Engineer: The target is a DUF3305 domain-containing protein from Pseudomonas: MKKLEFELQPLRVPSDWTITINNLYEIELTPETAHWFSSSVLLGGARQSTGYCFDSRVEPEGDPKGEFVVEFLTIKYDRKGEPIGDSAKTLEIFRTTCKKKYIEKIEQYMREN

The starting binder is an antibody Fv: VH: QVQLQESGPGLVKPSETLSLTCTVSGFPISDYKLHWVRQAPGKGLEWLGVIYPFGFAFYNTPFTSRLTISVDTSKNQFSLKLSSVTAADTAVYYCARQEGSYLEHWGQGTLVTVSS VL: EIVLTQSPDFQSVTPKEKVTITCRASQSVSNSLHWYQQKPDQSPKLLIKHADRLASGIPSRFSGSGSGTDFTLTINSLEAEDAATYYCQQHYGILFTFGQGTKLEIK

Predicted complex (target, then binder):
């Protein structure tokens, strides 16, 4: 199946959050759709003004029984808007087999940070 | 087809900055996490760091003060700079693309020698 | 930081023997443990992903097992071309780590 055959998953994205990469489609993880969940980044985003960001994937990649894995972190930016190396700090690593909980957790994170 | 290729000077003087570039083709560089790994002669693989699609890098702990990884999406390149090098930084340097949680696509590697 | 310790560091082996290499993680990595083969003067080659899944094009004499902290790579009938150095690698946390390597040589 081609990615163009499905719509991207609707997300509630607060202002000044940027979705930096989006390979998350409005489909469930099943044996028939699993290859749509094989990207090393499924959904990633950042709010540069606060330094909060996240990155996610399915582990194992493209596995219909896989877990959604989300890394929640902070980074600092310099006055030119470039990320400062070694400023990254992991806040949480969240794992779930439930796509709904995965989306809700990311949306909550974006709302609260 | 996915390809990665390291390039840069093969000889660097002690205390100077080692600078390498990885040129990629066959994929959009902005869609992947990209890594540098090195291997001193006769030694094991040493992970140096990764750069994320949003342009932020994580570095292995011993390198946090000396290492910079950056990306130039317009050139399909990402780079490594390692400052204040010594003979201990002599190694083959590899670039690699992450799939899932592993590195499936590697460059051929480039030897960098740190010597007077 | 998650440390991966391989055993043995070195093994001299005879063709057609069964060879076992272990990797122990300092804390659980679930199934996020992968194996690489590296021949002299070559880039590492992905061999096993997610503890027990063969990478594309890898002969069935290679297999992997384990989860959590204890992992095993097995070569069920060693061939001469399997003389190489083998590395385990994890990415359960933010950072990547490699084991120190296991070198197999033919007797």
């Amino acid at each position: 199946m081609k990615k163009l055959e499905f719509e991207l998953q609707p997300l509630r994205v607060p202002s000044d959050w940027t979705i930096t990469i989006n390979n998350l489609y409005e489909i469930e993880l099943t044996p028939e759709t699993a290859h749509w969940f094989s990207s090393s980044v499924l959904l990633g985003g950042a709010r540069q003004s606060t330094g909060y960001c996240f990155d996610s994937r399915v582990e194992p990649e493209g596995d219909p029984k896989g877990e959604f894995v989300v890394e929640f972190l902070t980074i600092k930016y310099d006055r030119k808007g470039e990320p400062i190396g070694d400023s990254a700090k992991t806040l949480e690593i969240f794992r779930t087999t439930c796509k709904k909980k995965y989306i809700e957790k990311i949306e909550q994170y974006m709302r609260e940070n | 087809q996915v390809q990665l290729q390291e390039s840069g000077p093969g000889l660097v003087k002690p205390s100077e900055t080692l600078s390498l570039t990885c040129t990629v083709s066959g994929f959009p560089i902005s869609d992947y996490k990209l890594h540098w790994v090195r291997q001193a002669p006769g030694k094991g693989l040493e992970w140096l760091g990764v750069i994320y699609p949003f342009g932020f890098a994580f570095y292995n702990t011993p390198f946090t003060s000396r290492l910079t990884i950056s990306v130039d999406t317009s050139k399909n390149q990402f780079s490594l700079k390692l400052s204040s090098v010594t003979a201990a930084d002599t190694a083959v340097y590899y670039c690699a693309r992450q799939e899932g949680s592993y590195l499936e696509h590697w460059g051929q590697g480039t030897l960098v020698t740190v010597s007077s | 930081e998650i440390v991966l310790t391989q055993s043995p560091d070195f093994q001299s082996v005879t063709p057609k023997e069964k060879v076992t290499i272990t990797c122990r993680a300092s804390q659980s990595v679930s199934n996020s443990l992968h194996w690489y083969q590296q021949k002299p003067d070559q880039s590492p080659k992905l061999l096993i992903k997610h503890a027990d899944r063969l990478a594309s094009g890898i002969p069935s004499r290679f297999s992997g097992s384990g989860s959590g902290t204890d992992f095993t790579l097995t070569i069920n009938s060693l061939e001469a071309e399997d003389a190489a150095t083998y590395y385990c690698q994890q990415h359960y946390g933010i950072l990547f780590t490699f084991g120190q390597g296991t070198k197999l040589e033919i007797k």

How does it sit?

Analyst: All structures and outcomes here are computed predictions about the interface, not measurements. Numbering is sequential along each chain. Heavy CDR-H2 lays aromatic rings across the target's strands, with heavy Y52 hydrogen-bonding to target E71. Heavy K33 forms a salt bridge with target D55, while heavy Y102, light K49 and light H50 converge on target loop residue E61.

Engineer: What does heavy G to N at position 100 do?

Analyst: It ranks better and becomes the incumbent, the design that further replacements build on. This CDR-H3 glycine only grazes the target. Asparagine hydrogen-bonds to the backbone of target V58 and rests against E61, apparently outweighing lost contacts with target E59.

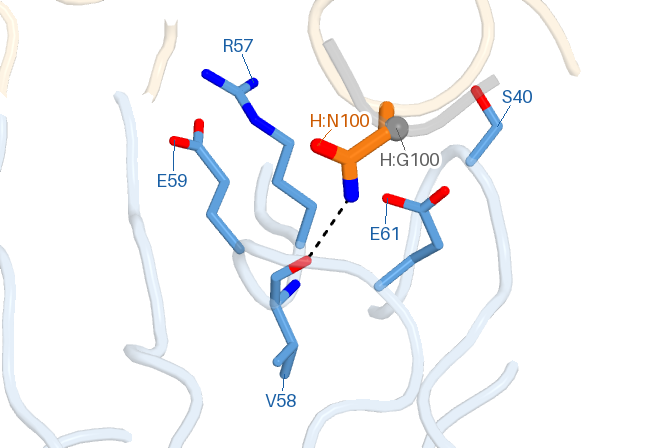
Heavy G to N at position 100, old side chain gray and new orange, with target S40, R57, V58, E59 and E61 in blue. These views use one predicted model apiece and draw its polar contacts as dashes; the discussion ignores those that don't recur across predictions.

Engineer: And heavy D to E at position 31?

Analyst: It ranks about the same, so the incumbent stays. Either acid in CDR-H1 merely brushes target I21 and V41.

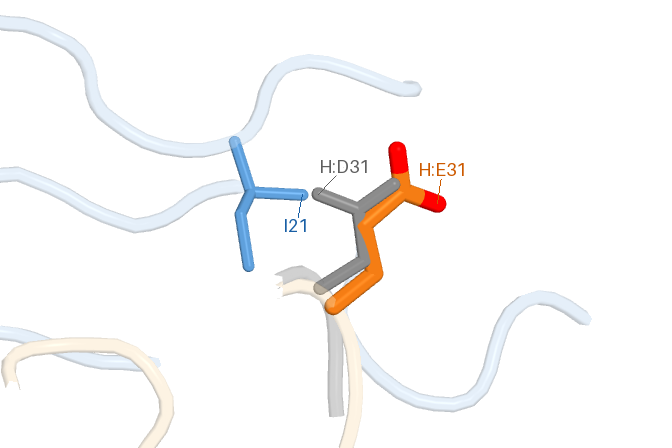
Heavy D to E at position 31, with target I21.

Engineer: Heavy G to P at position 55?

Analyst: A predicted gain, and it is carried forward. Glycine skims target P83, and proline has no lasting contact, so the effect may be indirect, perhaps through stiffening CDR-H2. Heavy F58 and light I94 now meet target L91, and heavy Y52 packs against target E71.

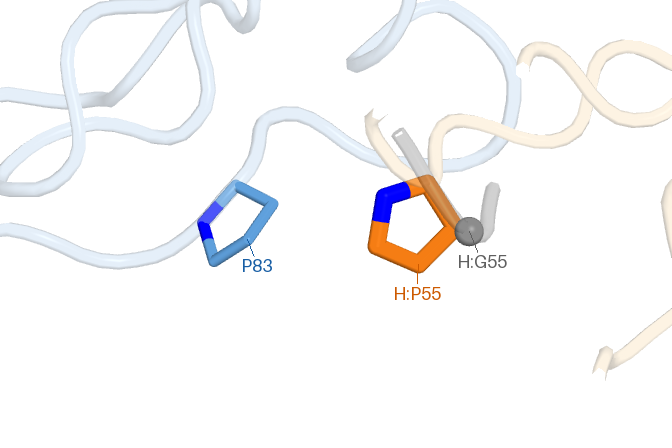
Heavy G to P at position 55, with target P83.

Engineer: What about heavy Y to F at position 52?

Analyst: It is predicted to bind worse. Tyrosine lies against target D55, E71, L73 and L91 and hydrogen-bonds to E71. Phenylalanine keeps only the D55 contact, suggesting that the hydroxyl both satisfies the acid and positions the ring.

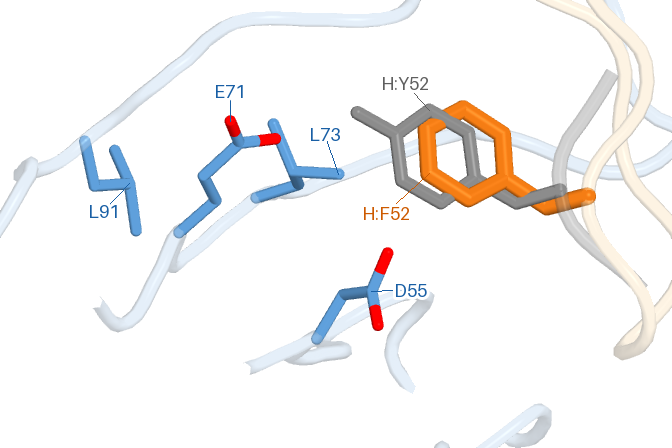
Heavy Y to F at position 52, with target D55, E71, L73 and L91.

Engineer: Light R to I at position 53?

Analyst: The ranking is essentially unchanged, and arginine stays. Isoleucine gives up a salt bridge to target D63 and most contact with P60, so these CDR-L2 interactions appear dispensable.

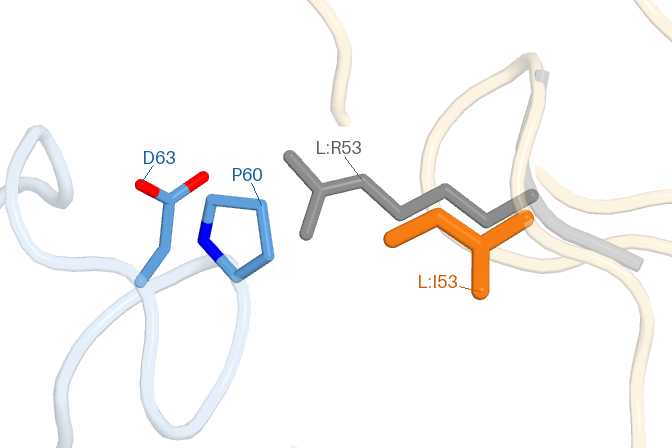
Light R to I at position 53, with target P60 and D63.

Engineer: Suppose we combine heavy P to Y at position 53 and N to G at 100 with light R to Q at 53 and I to L at 94?

Analyst: That design ranks far worse. Heavy G100 loses the hydrogen bonds to target V58 and E61, heavy Y53 finds no stable partner, and both light replacements make only glancing contact. The pose shifts, breaking the bond from heavy Y52 to target E71. Undoing the asparagine probably contributes, but its share is not isolated.

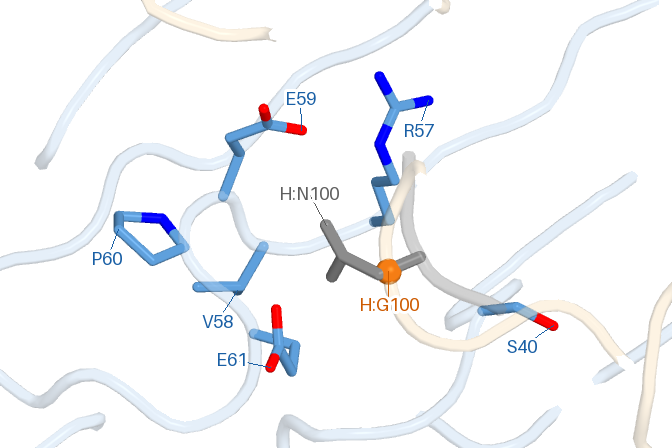
Heavy N to G at position 100, with target S40 and R57 through E61.

Engineer: How about heavy A to Y at position 57 and S to H at 101, with light K to H at 49 and H to K at 50?

Analyst: A large predicted loss. In the incumbent, light K49 and H50 both engage target E61, while the two heavy positions make little or no contact. Disturbing that grip could matter, but the model cannot place this design reliably, so its contacts are unknown.

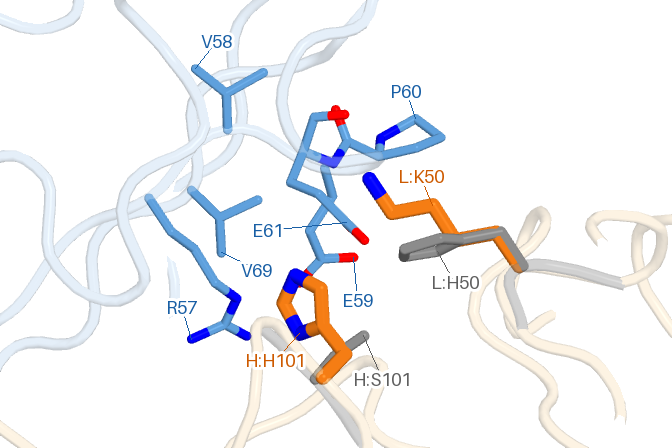
Light H to K at position 50 and heavy S to H at 101, laid onto the earlier pose, with target R57 through E61 and V69.

Engineer: Heavy F to R at position 54 and N to R at 100, plus light K to Y at 49 and H to R at 91?

Analyst: By the model, it is far less likely to bind. Heavy F54 originally covers a patch around target T20 and C53, heavy N100 and light K49 hold target E61, and light H91 hydrogen-bonds to target E71. Three new arginines may be hard to accommodate, but no dependable pose emerges to show why.

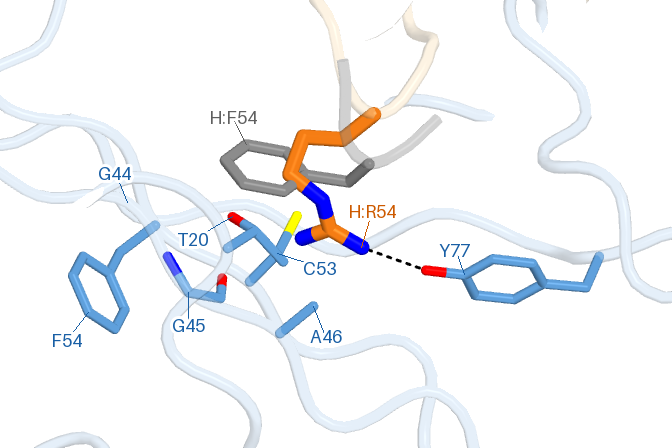
Heavy F to R at position 54, with target T20, G45, A46, C53 and F54.

Engineer: Within the heavy chain, what of Y to E at position 32, K to N at 33, Y to E at 52 and N to Q at 100?

Analyst: It ranks far worse, and its placement is uncertain. It removes the lysine paired with target D55 and puts an acid where tyrosine faces target D55 and E71. Charge repulsion is plausible, though no single replacement can be blamed.

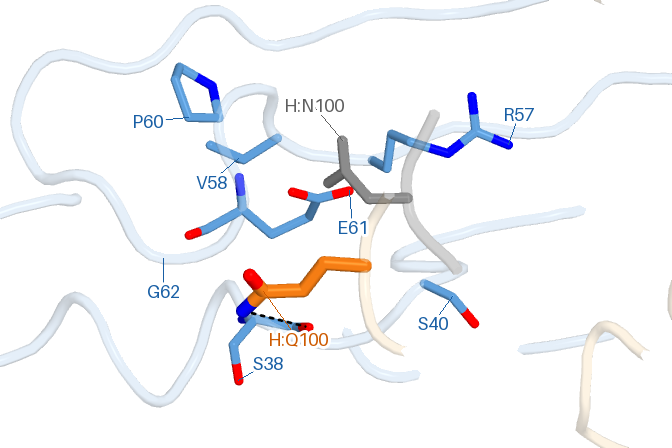
Heavy N to Q at position 100, with target S40, R57, V58, P60 and E61.

Engineer: And heavy Y to H at position 52, F to R at 54 and N to Y at 100, with light K to H at 49?

Analyst: It is predicted to bind far worse. Heavy H52 bonds to target D55 instead of E71, and heavy R54 loses phenylalanine's broad packing. Heavy Y100 lies against target F37, S38, V58 and P60 without asparagine's hydrogen bonds. Target E61 also loses its salt bridge to light position 49 and its bond to heavy Y102. The new packing seems a poor trade.

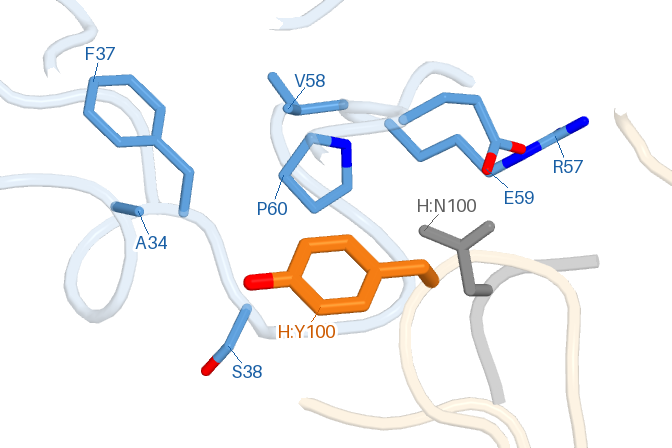
Heavy N to Y at position 100, with target F37, S38, V58 and P60.

Engineer: Heavy D to N at position 31 and N to G at 100, alongside light S to G at 30 and R to T at 53?

Analyst: The predicted loss is large. Heavy N31 only skims the target, light G30 and T53 lack steady partners, and heavy G100 forfeits asparagine's bonds. The pose shifts and heavy Y52 releases target E71, echoing the other combination that restores this glycine. Both also replace light R53, so the cause is not isolated.

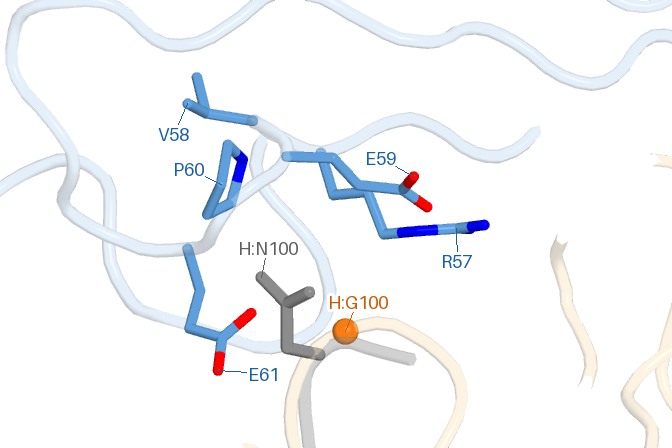
Heavy N to G at position 100, with target R57 through E61.

Engineer: What does light Y to N at position 92 do?

Analyst: It ranks level with the incumbent, which stays. This CDR-L3 tyrosine has packing and a backbone hydrogen bond with target R95, whereas asparagine just grazes target I93. New CDR-H2 contacts with target I21, Q48 and G51 may compensate.

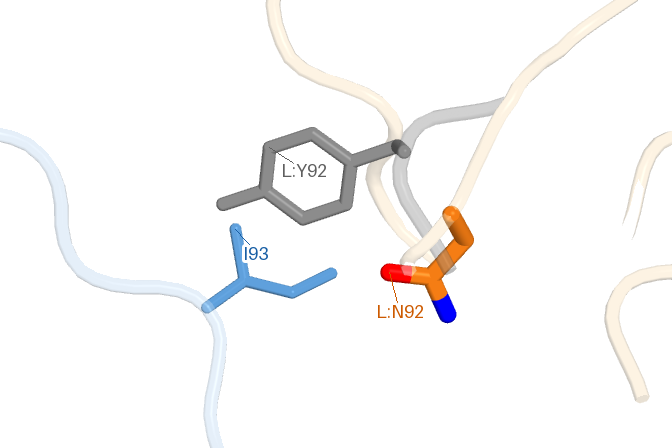
Light Y to N at position 92, the old binder laid onto the new pose, with target I93.

Engineer: Heavy Y to H at position 102?

Analyst: The model makes it less likely to bind. Tyrosine presses against target E61 and hydrogen-bonds to it. Histidine hardly reaches that acid, probably because it is shorter.

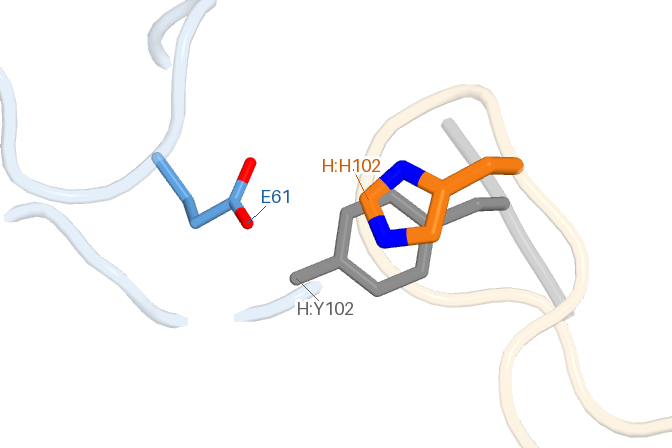
Heavy Y to H at position 102, with target E61.

Engineer: Light N to D at position 31?

Analyst: No real change is predicted, and it is not kept. Asparagine brushes target P60 and aspartate has no settled contact, consistent with a peripheral CDR-L1 position.

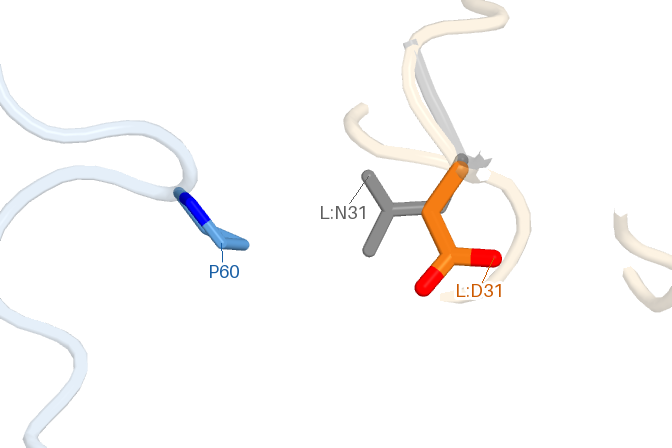
Light N to D at position 31, with target P60.

Engineer: What about heavy S to H at position 101 alone?

Analyst: It ranks far worse. Serine sits lightly beside target R57 and E59, and with histidine the model finds no trustworthy pose. The site may lack room for a ring. This replacement could also account for the loss in the earlier combination containing it.

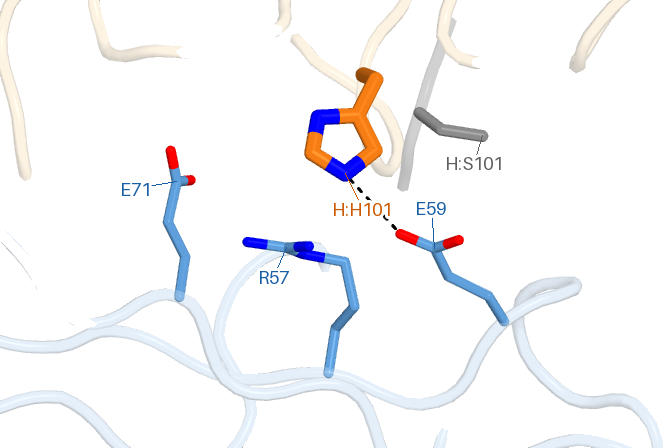
Heavy S to H at position 101, with target R57, E59 and E71.

Engineer: How about heavy P to Y at position 53, F to M at 54 and P to G at 55, with light I to R at 94?

Analyst: It is predicted to bind better and becomes the incumbent. Unlike proline, heavy Y53 nestles against target T20, I21, V41 and D55, hydrogen-bonding to D55. Heavy M54 retains contact with target C53, heavy G55 grazes target P83, and light position 94 trades target L91 and I93 for T90. The same tyrosine finds no partner in the earlier combination, so its fit probably depends on the surrounding residues.

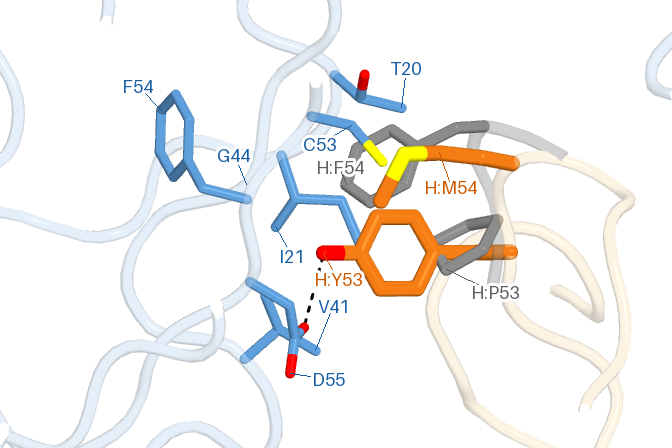
Heavy F to M at position 54 and P to Y at 53, with target T20, I21, V41, C53 and D55.

Engineer: From there, heavy Y to I at position 53?

Analyst: A predicted loss. Isoleucine keeps target I21 and V41 but loses T20 and D55, including the hydrogen bond. Tyrosine's reach and hydroxyl appear to add something that nonpolar packing alone does not.

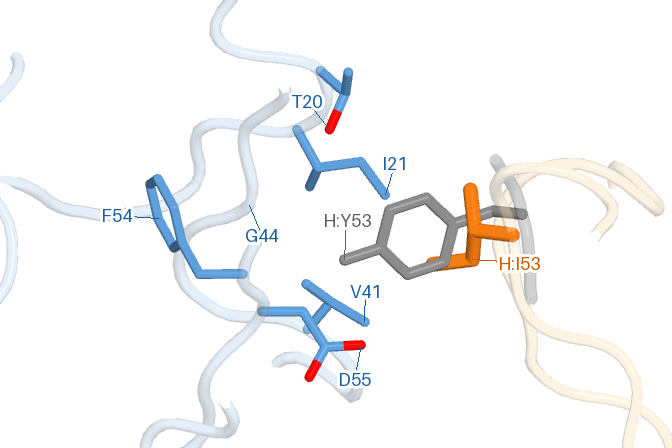
Heavy Y to I at position 53, with target T20, I21, V41 and D55.

Engineer: Which design is best overall?

Analyst: The one carrying heavy Y53, M54 and N100 with light R94, which ranks far better than the start: VH: QVQLQESGPGLVKPSETLSLTCTVSGFPISDYKLHWVRQAPGKGLEWLGVIYYMGFAFYNTPFTSRLTISVDTSKNQFSLKLSSVTAADTAVYYCARQENSYLEHWGQGTLVTVSS VL: EIVLTQSPDFQSVTPKEKVTITCRASQSVSNSLHWYQQKPDQSPKLLIKHADRLASGIPSRFSGSGSGTDFTLTINSLEAEDAATYYCQQHYGRLFTFGQGTKLEIK

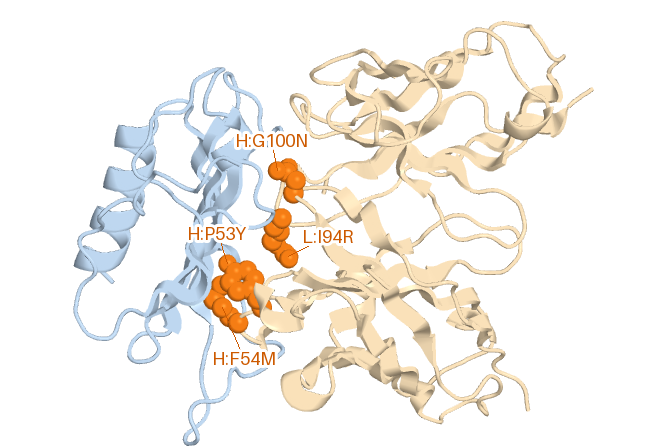
The final complex, target pale blue and binder pale orange, with side chains that differ from the start as orange spheres.

Engineer: So what does this target want from a binder?

Analyst: The predictions favor hydrogen-bonding tyrosines at heavy 52, 53 and 102, facing target E71, D55 and E61 respectively, and asparagine at heavy 100 reaching the backbone of target V58. The best design also keeps heavy K33 paired with target D55, light K49 and H50 on target E61, and nonpolar heavy M54, F56 and F58 over the patch around target C53, L73 and A88, though their separate contributions are untested.

Heavy 31 and light 31, 53 and 92 tolerate the single replacements tried. The predictions favor keeping heavy 101 small, and avoiding changes that strip the tyrosine hydrogen bonds or disturb several partners of target E61 at once.